User: The target is a DUF3842 domain-containing protein from Lachnospiraceae, possibly just one domain of it: MGRCNSLKNINILVIDGQGGGIGKSLVLGISQKFNNINIIAAGTTDIACENMKKAGANISVWGEENIIKLTKEADIITGVMGVMVPFGIRGEITPAISEAVFKSNAVKIMVPMNKCHIRIAAKSETLKNHIDMAINMIGEEIEKIQKNYKEQS

The starting design is a 90-residue minibinder: QTVEELEKNPKFRKVIREYERDFYNYYDEFQLENGDYVGYDEEESEKFKKEFREEIKGLKEEFRRILKKNGLSDEEVDLVFDYYEELVLN

The predicted pose of the binder on its target:
Amino acid sequence: MGRCNSLKNINILVIDGQGGGIGKSLVLGISQKFNNINIIAAGTTDIACENMKKAGANISVWGEENIIKLTKEADIITGVMGVMVPFGIRGEITPAISEAVFKSNAVKIMVPMNKCHIRIAAKSETLKNHIDMAINMIGEEIEKIQKNYKEQS
Amino acid sequence: QTVEELEKNPKFRKVIREYERDFYNYYDEFQLENGDYVGYDEEESEKFKKEFREEIKGLKEEFRRILKKNGLSDEEVDLVFDYYEELVLN
């Protein structure tokens, strides 16, 4: 076969608020485990952006308008489930942000939450293990995207 | 009075933000090892809150001194501490 075996440039959007702790852990895990991906961090607070950038995000942006733009370009969106809930993360997620995340064509790989009176009908598990599970799911999705890209080339 | 109103003073805002950064460093490490965001058990939730409050006692003792040195009253310091604990524990 004489064709070039190029890889798709994959955009992973990590969204968080407050102190960016879950987003920081996701960015760190993604950056340590996967190569040749573009990690884009988006925060509803400046400290979340700062912490995700320090963890290894390639780009860090702040604010509603930037977050909405990035949902349109992402292949994968990840973060705490509250980013898909209007007024999630104690109000930091505007309805416009949550709508944009939901409507995005990106695959959503979300870490569960039980704050804001939310209960998840699933087996109990530590936050650390849920973050590890999300990172593994991201790896599987990267493989699927690359397989589809190669088949279409 | 709110933390938002206190932060209108730039000197207060600067030192409150220093506390916020250190507070989230403590909380982030603690929640990774001790958090469960799927299950619900009131006793485990209250245990988590009590243990985290104990974990940050040293931080709060240090920052009470720092915040007061920068002009906050004891009542205003308590407001700052309670604000961040409420954000992450409830």

Where do they meet?

Advisor: The binder's second helix runs past target Asp46, Ile47 and Glu50 and the stretch from Gln18 to Gly21. The following loop, binder residues 35 to 40, lies against the target between Pro112 and His130, while the fourth helix reaches target Gln18 and Lys115. All structures and changes in binding here are computed, not measured.

User: What does editing binder Val38 to Phe and Tyr40 to Lys do?

Advisor: The calculation strongly disfavors it. In the parent sequence, the best design so far, Val38 nestles among target Pro112, Ile120, Ala122, Ser124 and His130, and Tyr40 rests on target Arg119. Phenylalanine may be too bulky and lysine may repel the arginine, but the variant has no reliable placement to check.

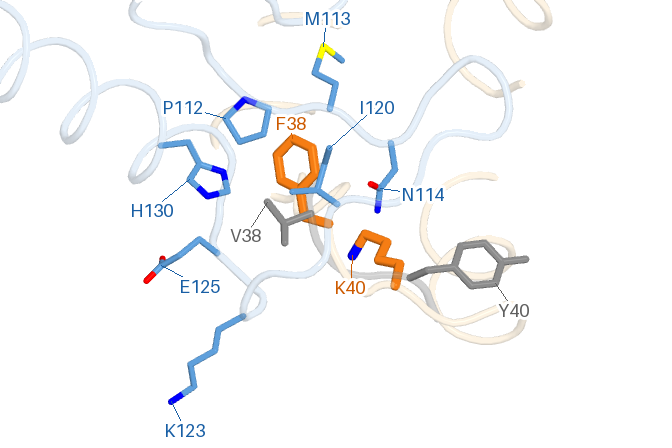
Val38 to Phe and Tyr40 to Lys, old side chains gray and new orange, with target Pro112, Ile120 and His130 in blue. Each close-up shows one of several predicted models, with close polar atoms joined by dashes; the text goes by what most predictions agree on, which may be fewer bonds.

User: What about Glu33 to Asn, Tyr37 to Phe, Val38 to Glu and Tyr40 to Asp?

Advisor: This step is heavily disfavored. Tyr37 originally lies against target Met113 and Leu127, while Glu33 only grazes target Lys128. The new contacts are uncertain. Burying a charge in valine's largely nonpolar niche could be costly, though four edits share the result.

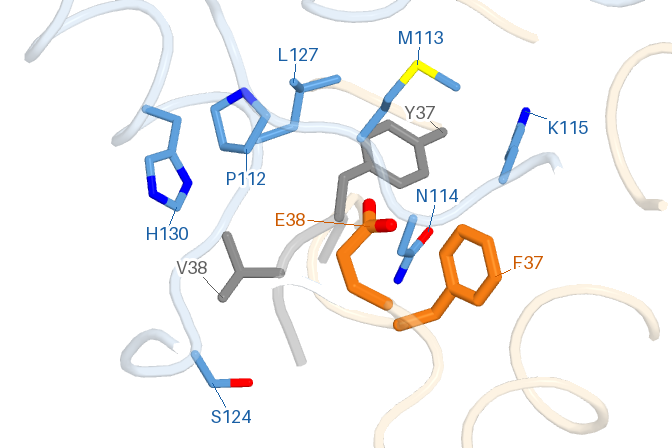
Tyr37 to Phe and Val38 to Glu, overlaid on the parent's pose near target Met113 and Leu127.

User: And Arg17 to His, Gly39 to Thr and Glu86 to Asp?

Advisor: The calculation is about indifferent, so the parent sequence stays. His17 replaces a salt bridge to target Asp46 with a hydrogen bond, Thr39 hydrogen-bonds to target Ser124, and Asp86 pairs with target Arg90. Binder Asp28 loses its salt bridge to target Lys24, so gains and losses may cancel.

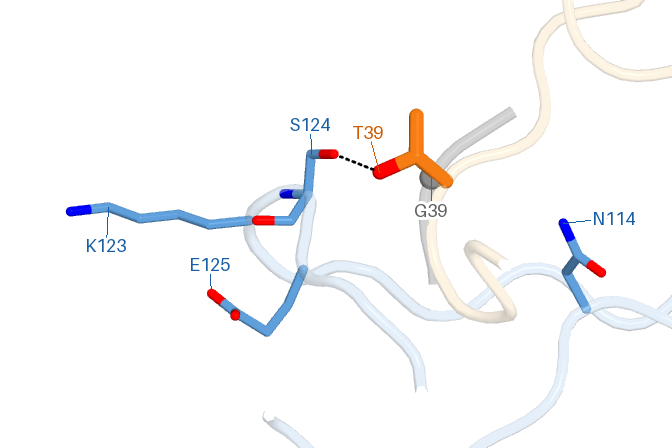
Gly39 to Thr beside target Asn114 and Ser124.

User: How do Glu20 to Gln and Tyr37 to Ser fare?

Advisor: They are favored, and both enter the parent sequence. Ser37 gives up tyrosine's contact with target Met113 but hydrogen-bonds to target His130 and the Pro112 backbone. Binder residues 37 and 38 also gain backbone bonds to target Glu125, suggesting that a smaller side chain lets the loop settle closer. Gln20 still touches target Ile47, and removing its charge near target Asp46 could also contribute.

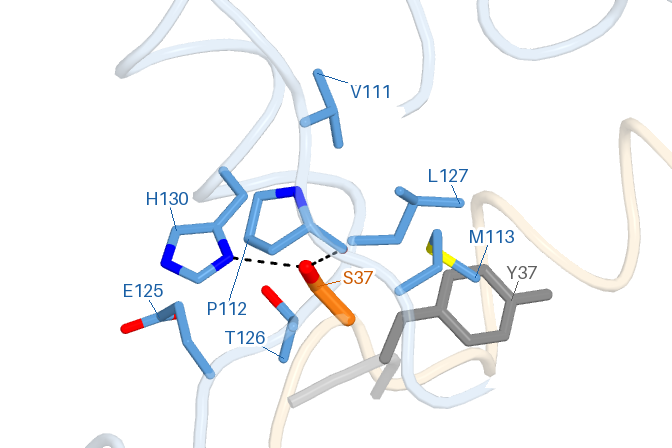
Tyr37 to Ser among target Pro112, Glu125 and His130.

User: What comes of Gln31 to Leu, Val38 to Thr and Glu86 to Asp?

Advisor: The calculation favors this step, and all three edits carry forward. Thr38, shaped like valine, keeps the packing and adds hydrogen bonds to the backbone of target Lys123 and Glu125. Leu31 offers target Leu127 a nonpolar partner, and Asp86 adds a salt bridge to target Arg90. Each is plausible, but their shares cannot be separated.

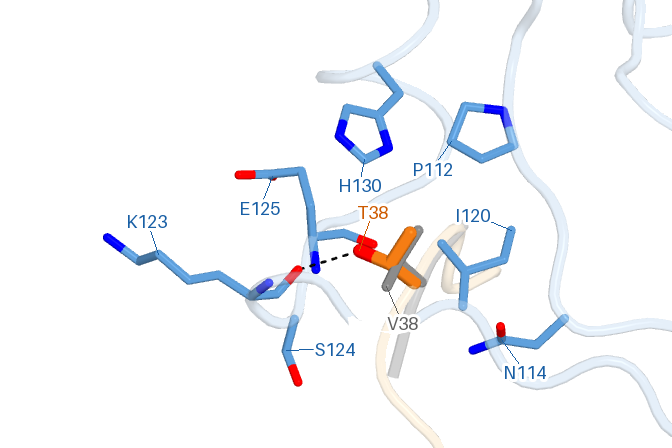
Val38 to Thr with target Ile120, Lys123 and Glu125.

User: What about Gly35 to Trp and Leu87 to Asp?

Advisor: That pair is disfavored. Trp35 keeps the backbone bond to target Leu127 and spreads over target Met113 to Lys115, while Asp87 trades packing against target Arg90 for a salt bridge. However, Ser37 loses its bond to target Pro112 and its packing with His130. The added bulk may unseat the loop.

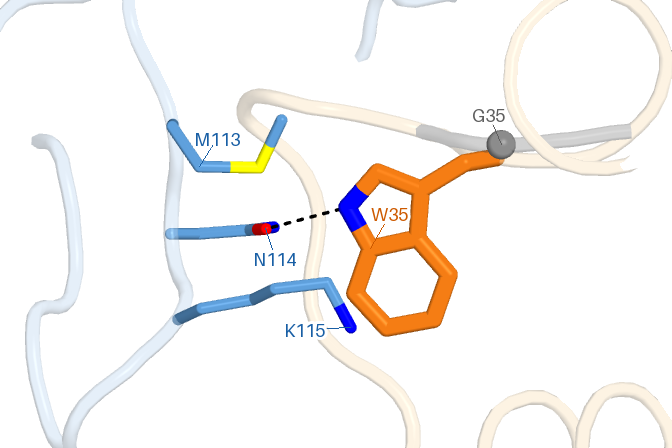
Gly35 to Trp beside target Met113, Asn114 and Lys115.

User: And Gln20 to Arg, Gly39 to Thr and Tyr40 to Asp?

Advisor: They are disfavored by a wide margin. Arg20 and Asp40 form salt bridges to target Asp46 and Arg119, and Thr39 keeps the backbone bond to target Asn114. Yet binder Arg17 loses its own bridge to Asp46, and binder Tyr27 and Asp28 lose hydrogen bonds to target Lys115 and Gly21. The new pairs seem to come at the expense of existing contacts.

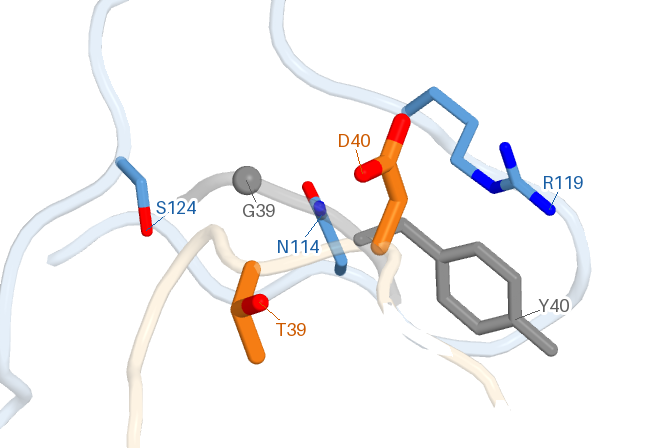
Gly39 to Thr and Tyr40 to Asp near target Asn114 and Arg119.

User: What follows from Gln20 to Tyr, Tyr24 to Asn, Gly35 to Val and Thr38 to Ser?

Advisor: The calculation sharply disfavors them and finds no dependable arrangement. In the parent sequence, Tyr24 covers target Gln18 and Gly19, and Thr38 fills the niche by target Ile120. Shrinking both may cost packing, and valine may restrict a loop shape that glycine allows.

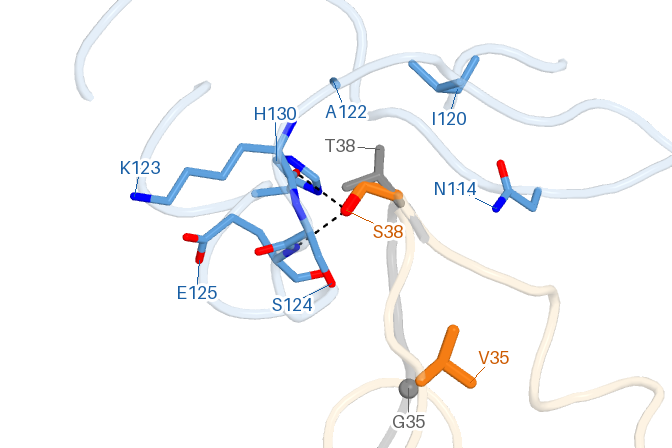
Thr38 to Ser and Gly35 to Val with target Asn114, Ile120 and Glu125.

User: How about Thr38 to Tyr, Leu87 to Tyr and Val88 to Trp?

Advisor: This step is strongly disfavored, with no trustworthy model of the complex. Leu87 and Val88 ordinarily bond through their backbones to target Gln18 and Lys115, which needs no large ring. Tyrosine may also overfill threonine's niche.

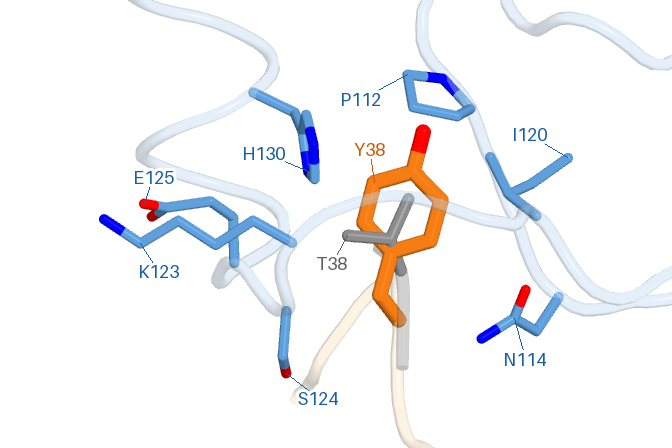
Thr38 to Tyr among target Pro112, Ile120 and His130.

User: What do Asp28 to Asn, Asp36 to Lys, Thr38 to Asn and Gly39 to Thr give?

Advisor: They are neither favored nor disfavored, and none is kept. Asn38 still meets target Pro112 and Ile120, with its hydrogen bonds redirected to the backbone of target Ile120 and Ala122. Asn28 moves its bond from target Gly21 to Gly19, Lys36 leans on target Glu125, and Thr39 retains the bond to target Asn114. These look like roughly even exchanges.

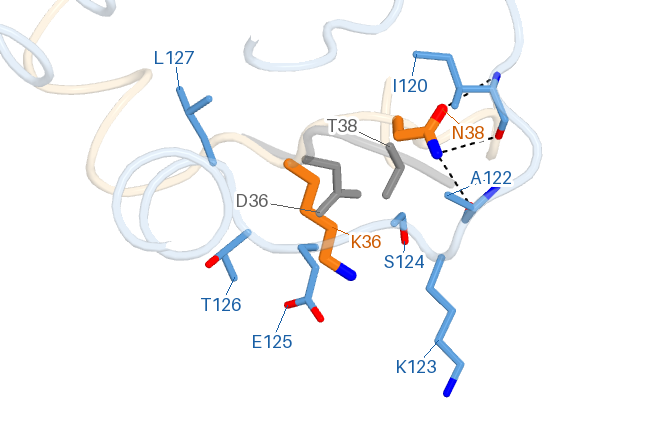
Thr38 to Asn and Asp36 to Lys near target Ile120, Ala122 and Glu125.

User: And Tyr26 to Glu with Tyr27 to Ser?

Advisor: The calculation disfavors the pair. Position 26 has no lasting target contact either way. Ser27 seems too short to replace tyrosine's hydrogen bond to target Lys115. Binder Leu31 also loses its contact with target Leu127, and Leu87 its bond to target Gln18, suggesting a wider shift.

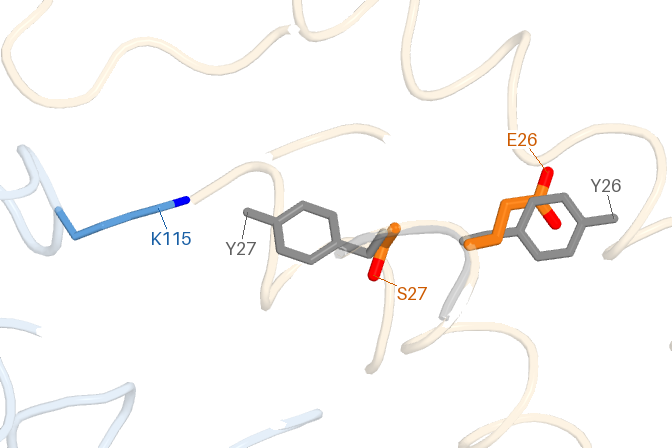
Tyr27 to Ser and Tyr26 to Glu with target Lys115.

User: What about Arg17 to His, Tyr27 to Ala, Gly39 to Thr and Asp86 to Glu?

Advisor: That combination is heavily disfavored. His17 touches target Ile47 but does not bond to Asp46, Ala27 drops the bond to target Lys115, and Thr39 only brushes target Asn114. Glu86 keeps the salt bridge to target Arg90 without the backbone bond. Several small losses probably add up.

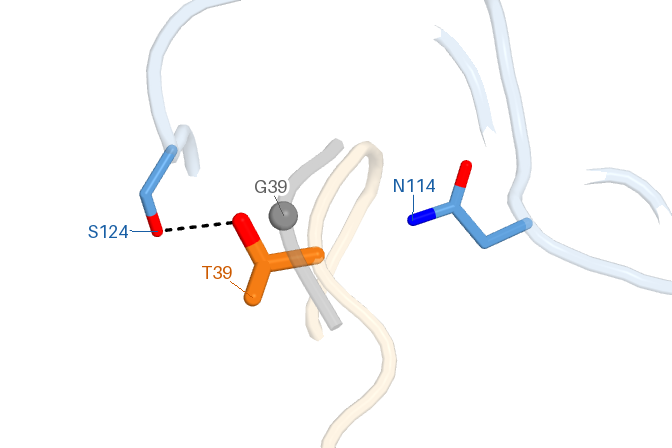
Gly39 to Thr near target Asn114 and Ser124.

User: How do Leu32 to Trp and Ser37 to Met turn out?

Advisor: They are strongly disfavored, and the binder's position becomes uncertain. Leu32 lies against target Lys128 in the parent sequence. Methionine cannot reproduce serine's hydroxyl bonds to target Pro112 and His130, which may matter, although the bulky tryptophan could also be responsible.

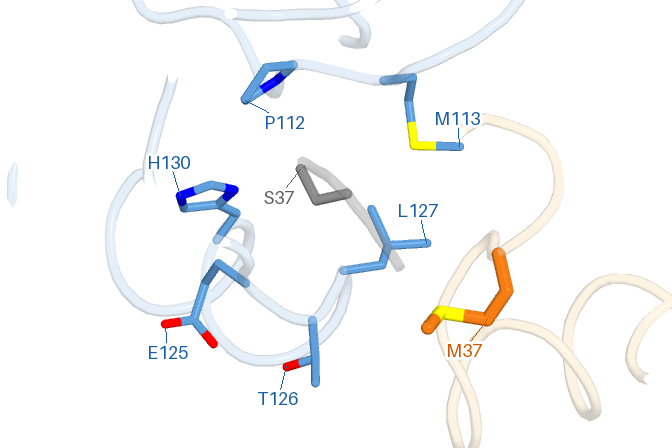
Ser37 to Met, overlaid on the parent's pose by target Pro112 and His130.

User: And Gln20 to Leu, Arg21 to His, Thr38 to Ile and Asn90 to Glu?

Advisor: This step is disfavored. Ile38 preserves the packing but lacks threonine's side-chain bonds to the target backbone. His21 turns a salt bridge with target Glu50 into a hydrogen bond, and binder Glu90 loses a backbone bond to target Arg90. Leu20 still meets target Ile47, so the polar losses are the likelier cause.

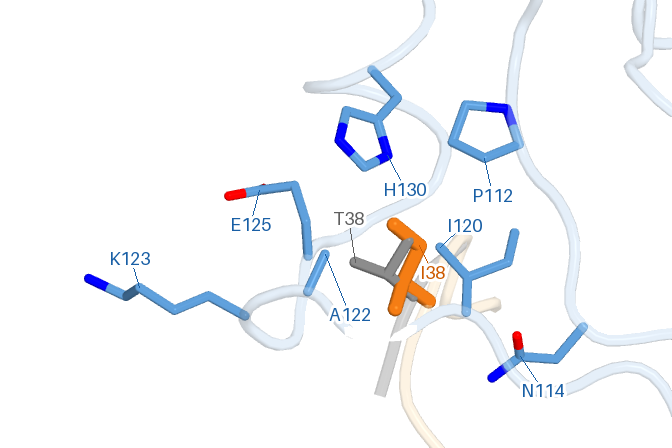
Thr38 to Ile among target Ile120, Lys123 and Glu125.

User: What happens with Arg17 to His, Gly39 to Thr, Tyr40 to Thr and Phe81 to Gln?

Advisor: The calculation favors them, and all four join the parent sequence. His17 hydrogen-bonds to target Asp46 and rests on Ile47, while Thr39 adds a bond to target Ser124. Thr40 largely leaves target Arg119, and position 81 makes no steady contact before or after. Elsewhere, binder Asn25 bonds to target Asn51 and Glu33 pairs with target Lys128. His17 and Thr39 also appear together in a neutral step and a heavily disfavored one, so their value seems to depend on context.

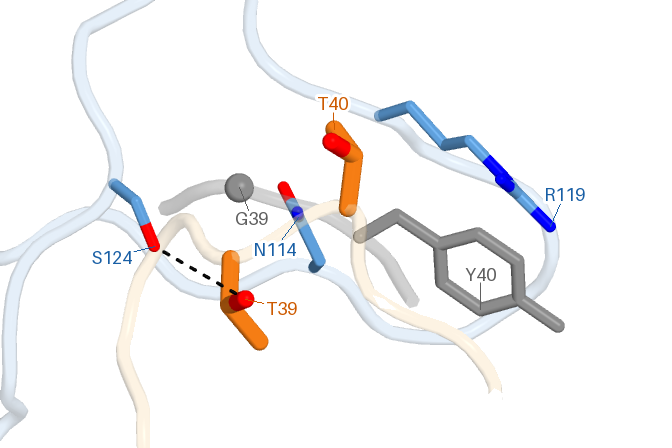
Gly39 to Thr and Tyr40 to Thr beside target Asn114, Arg119 and Ser124.

User: What about Ser37 to Asn and Thr39 to Ser?

Advisor: The pair is sharply disfavored, leaving no convincing bound arrangement. Both edits look mild, but asparagine may not fit where serine bonds to target Pro112 and His130. Serine at 39 could in principle keep the bond to target Ser124, so position 37 is the likelier cause.

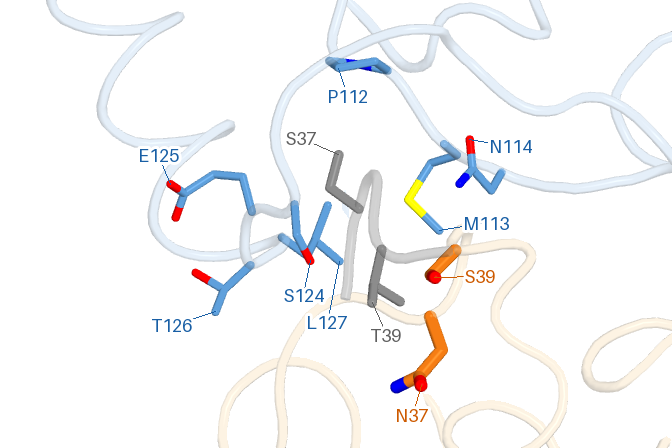
Ser37 to Asn and Thr39 to Ser, overlaid on the parent's pose near target Pro112 and Ser124.

User: And Tyr24 to Leu, Asp28 to Ser, Leu32 to Asp and Val88 to Asp?

Advisor: The calculation strongly disfavors this step and cannot place the binder reliably. Tyr24 and Asp28 normally cover target Gln18, Gly19 and Gly21, Leu32 touches target Ser25, and Val88 bonds to target Lys115. Smaller side chains may uncover the glycine-rich stretch, and two nonpolar positions become charged.

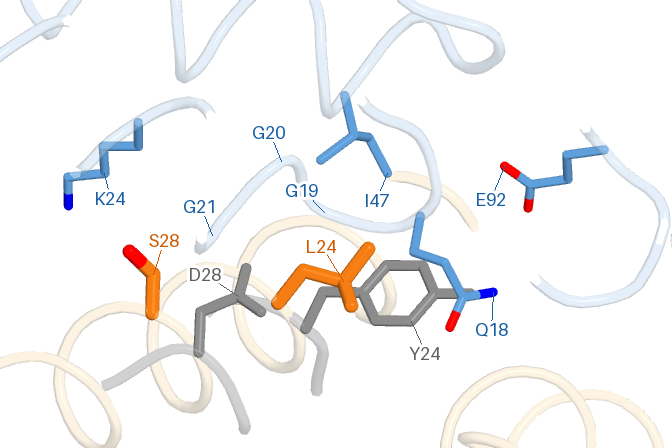
Tyr24 to Leu and Asp28 to Ser along target Gln18 to Gly21.

User: Which design is best overall?

Advisor: The one combining Arg17 to His, Glu20 to Gln, Gln31 to Leu, Tyr37 to Ser, Val38 to Thr, Gly39 to Thr, Tyr40 to Thr, Phe81 to Gln and Glu86 to Asp. It is strongly favored over the start, with a confidently predicted interface.

Its sequence is: QTVEELEKNPKFRKVIHEYQRDFYNYYDEFLLENGDSTTTDEEESEKFKKEFREEIKGLKEEFRRILKKNGLSDEEVDLVQDYYEDLVLN

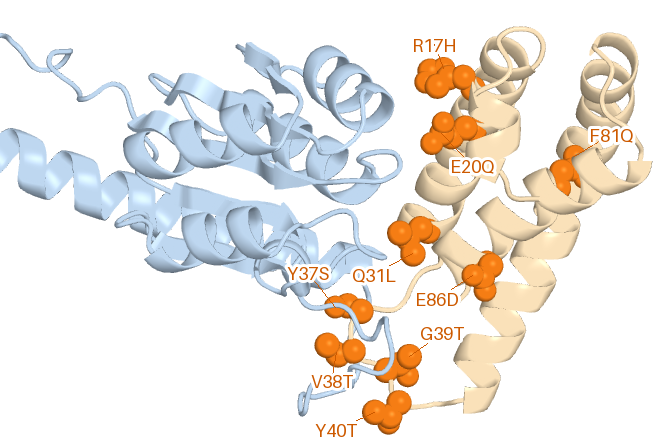
The final complex, target pale blue and binder pale orange, with side chains that differ from the start as orange spheres.

User: What does this target want from a binder?

Advisor: The predictions favor a loop that hydrogen-bonds to the target's backbone, with glycine at binder position 35, serine at 37 and a compact residue that both packs and bonds at 38. Threonine suits that niche, and asparagine appears tolerated.

Along the second helix, they favor Arg21 paired with target Glu50, Tyr24 over target Gln18 and Gly19, Tyr27 reaching target Lys115, and Leu31 against target Leu127. On the fourth, Asp86 pairs with target Arg90.

They disfavor combinations that put a ring or a charge at 38, replace Ser37 with methionine or asparagine, shrink Tyr24 or Tyr27, or add salt bridges while displacing existing bonds. Because every step combines edits, these preferences for single positions remain inferences.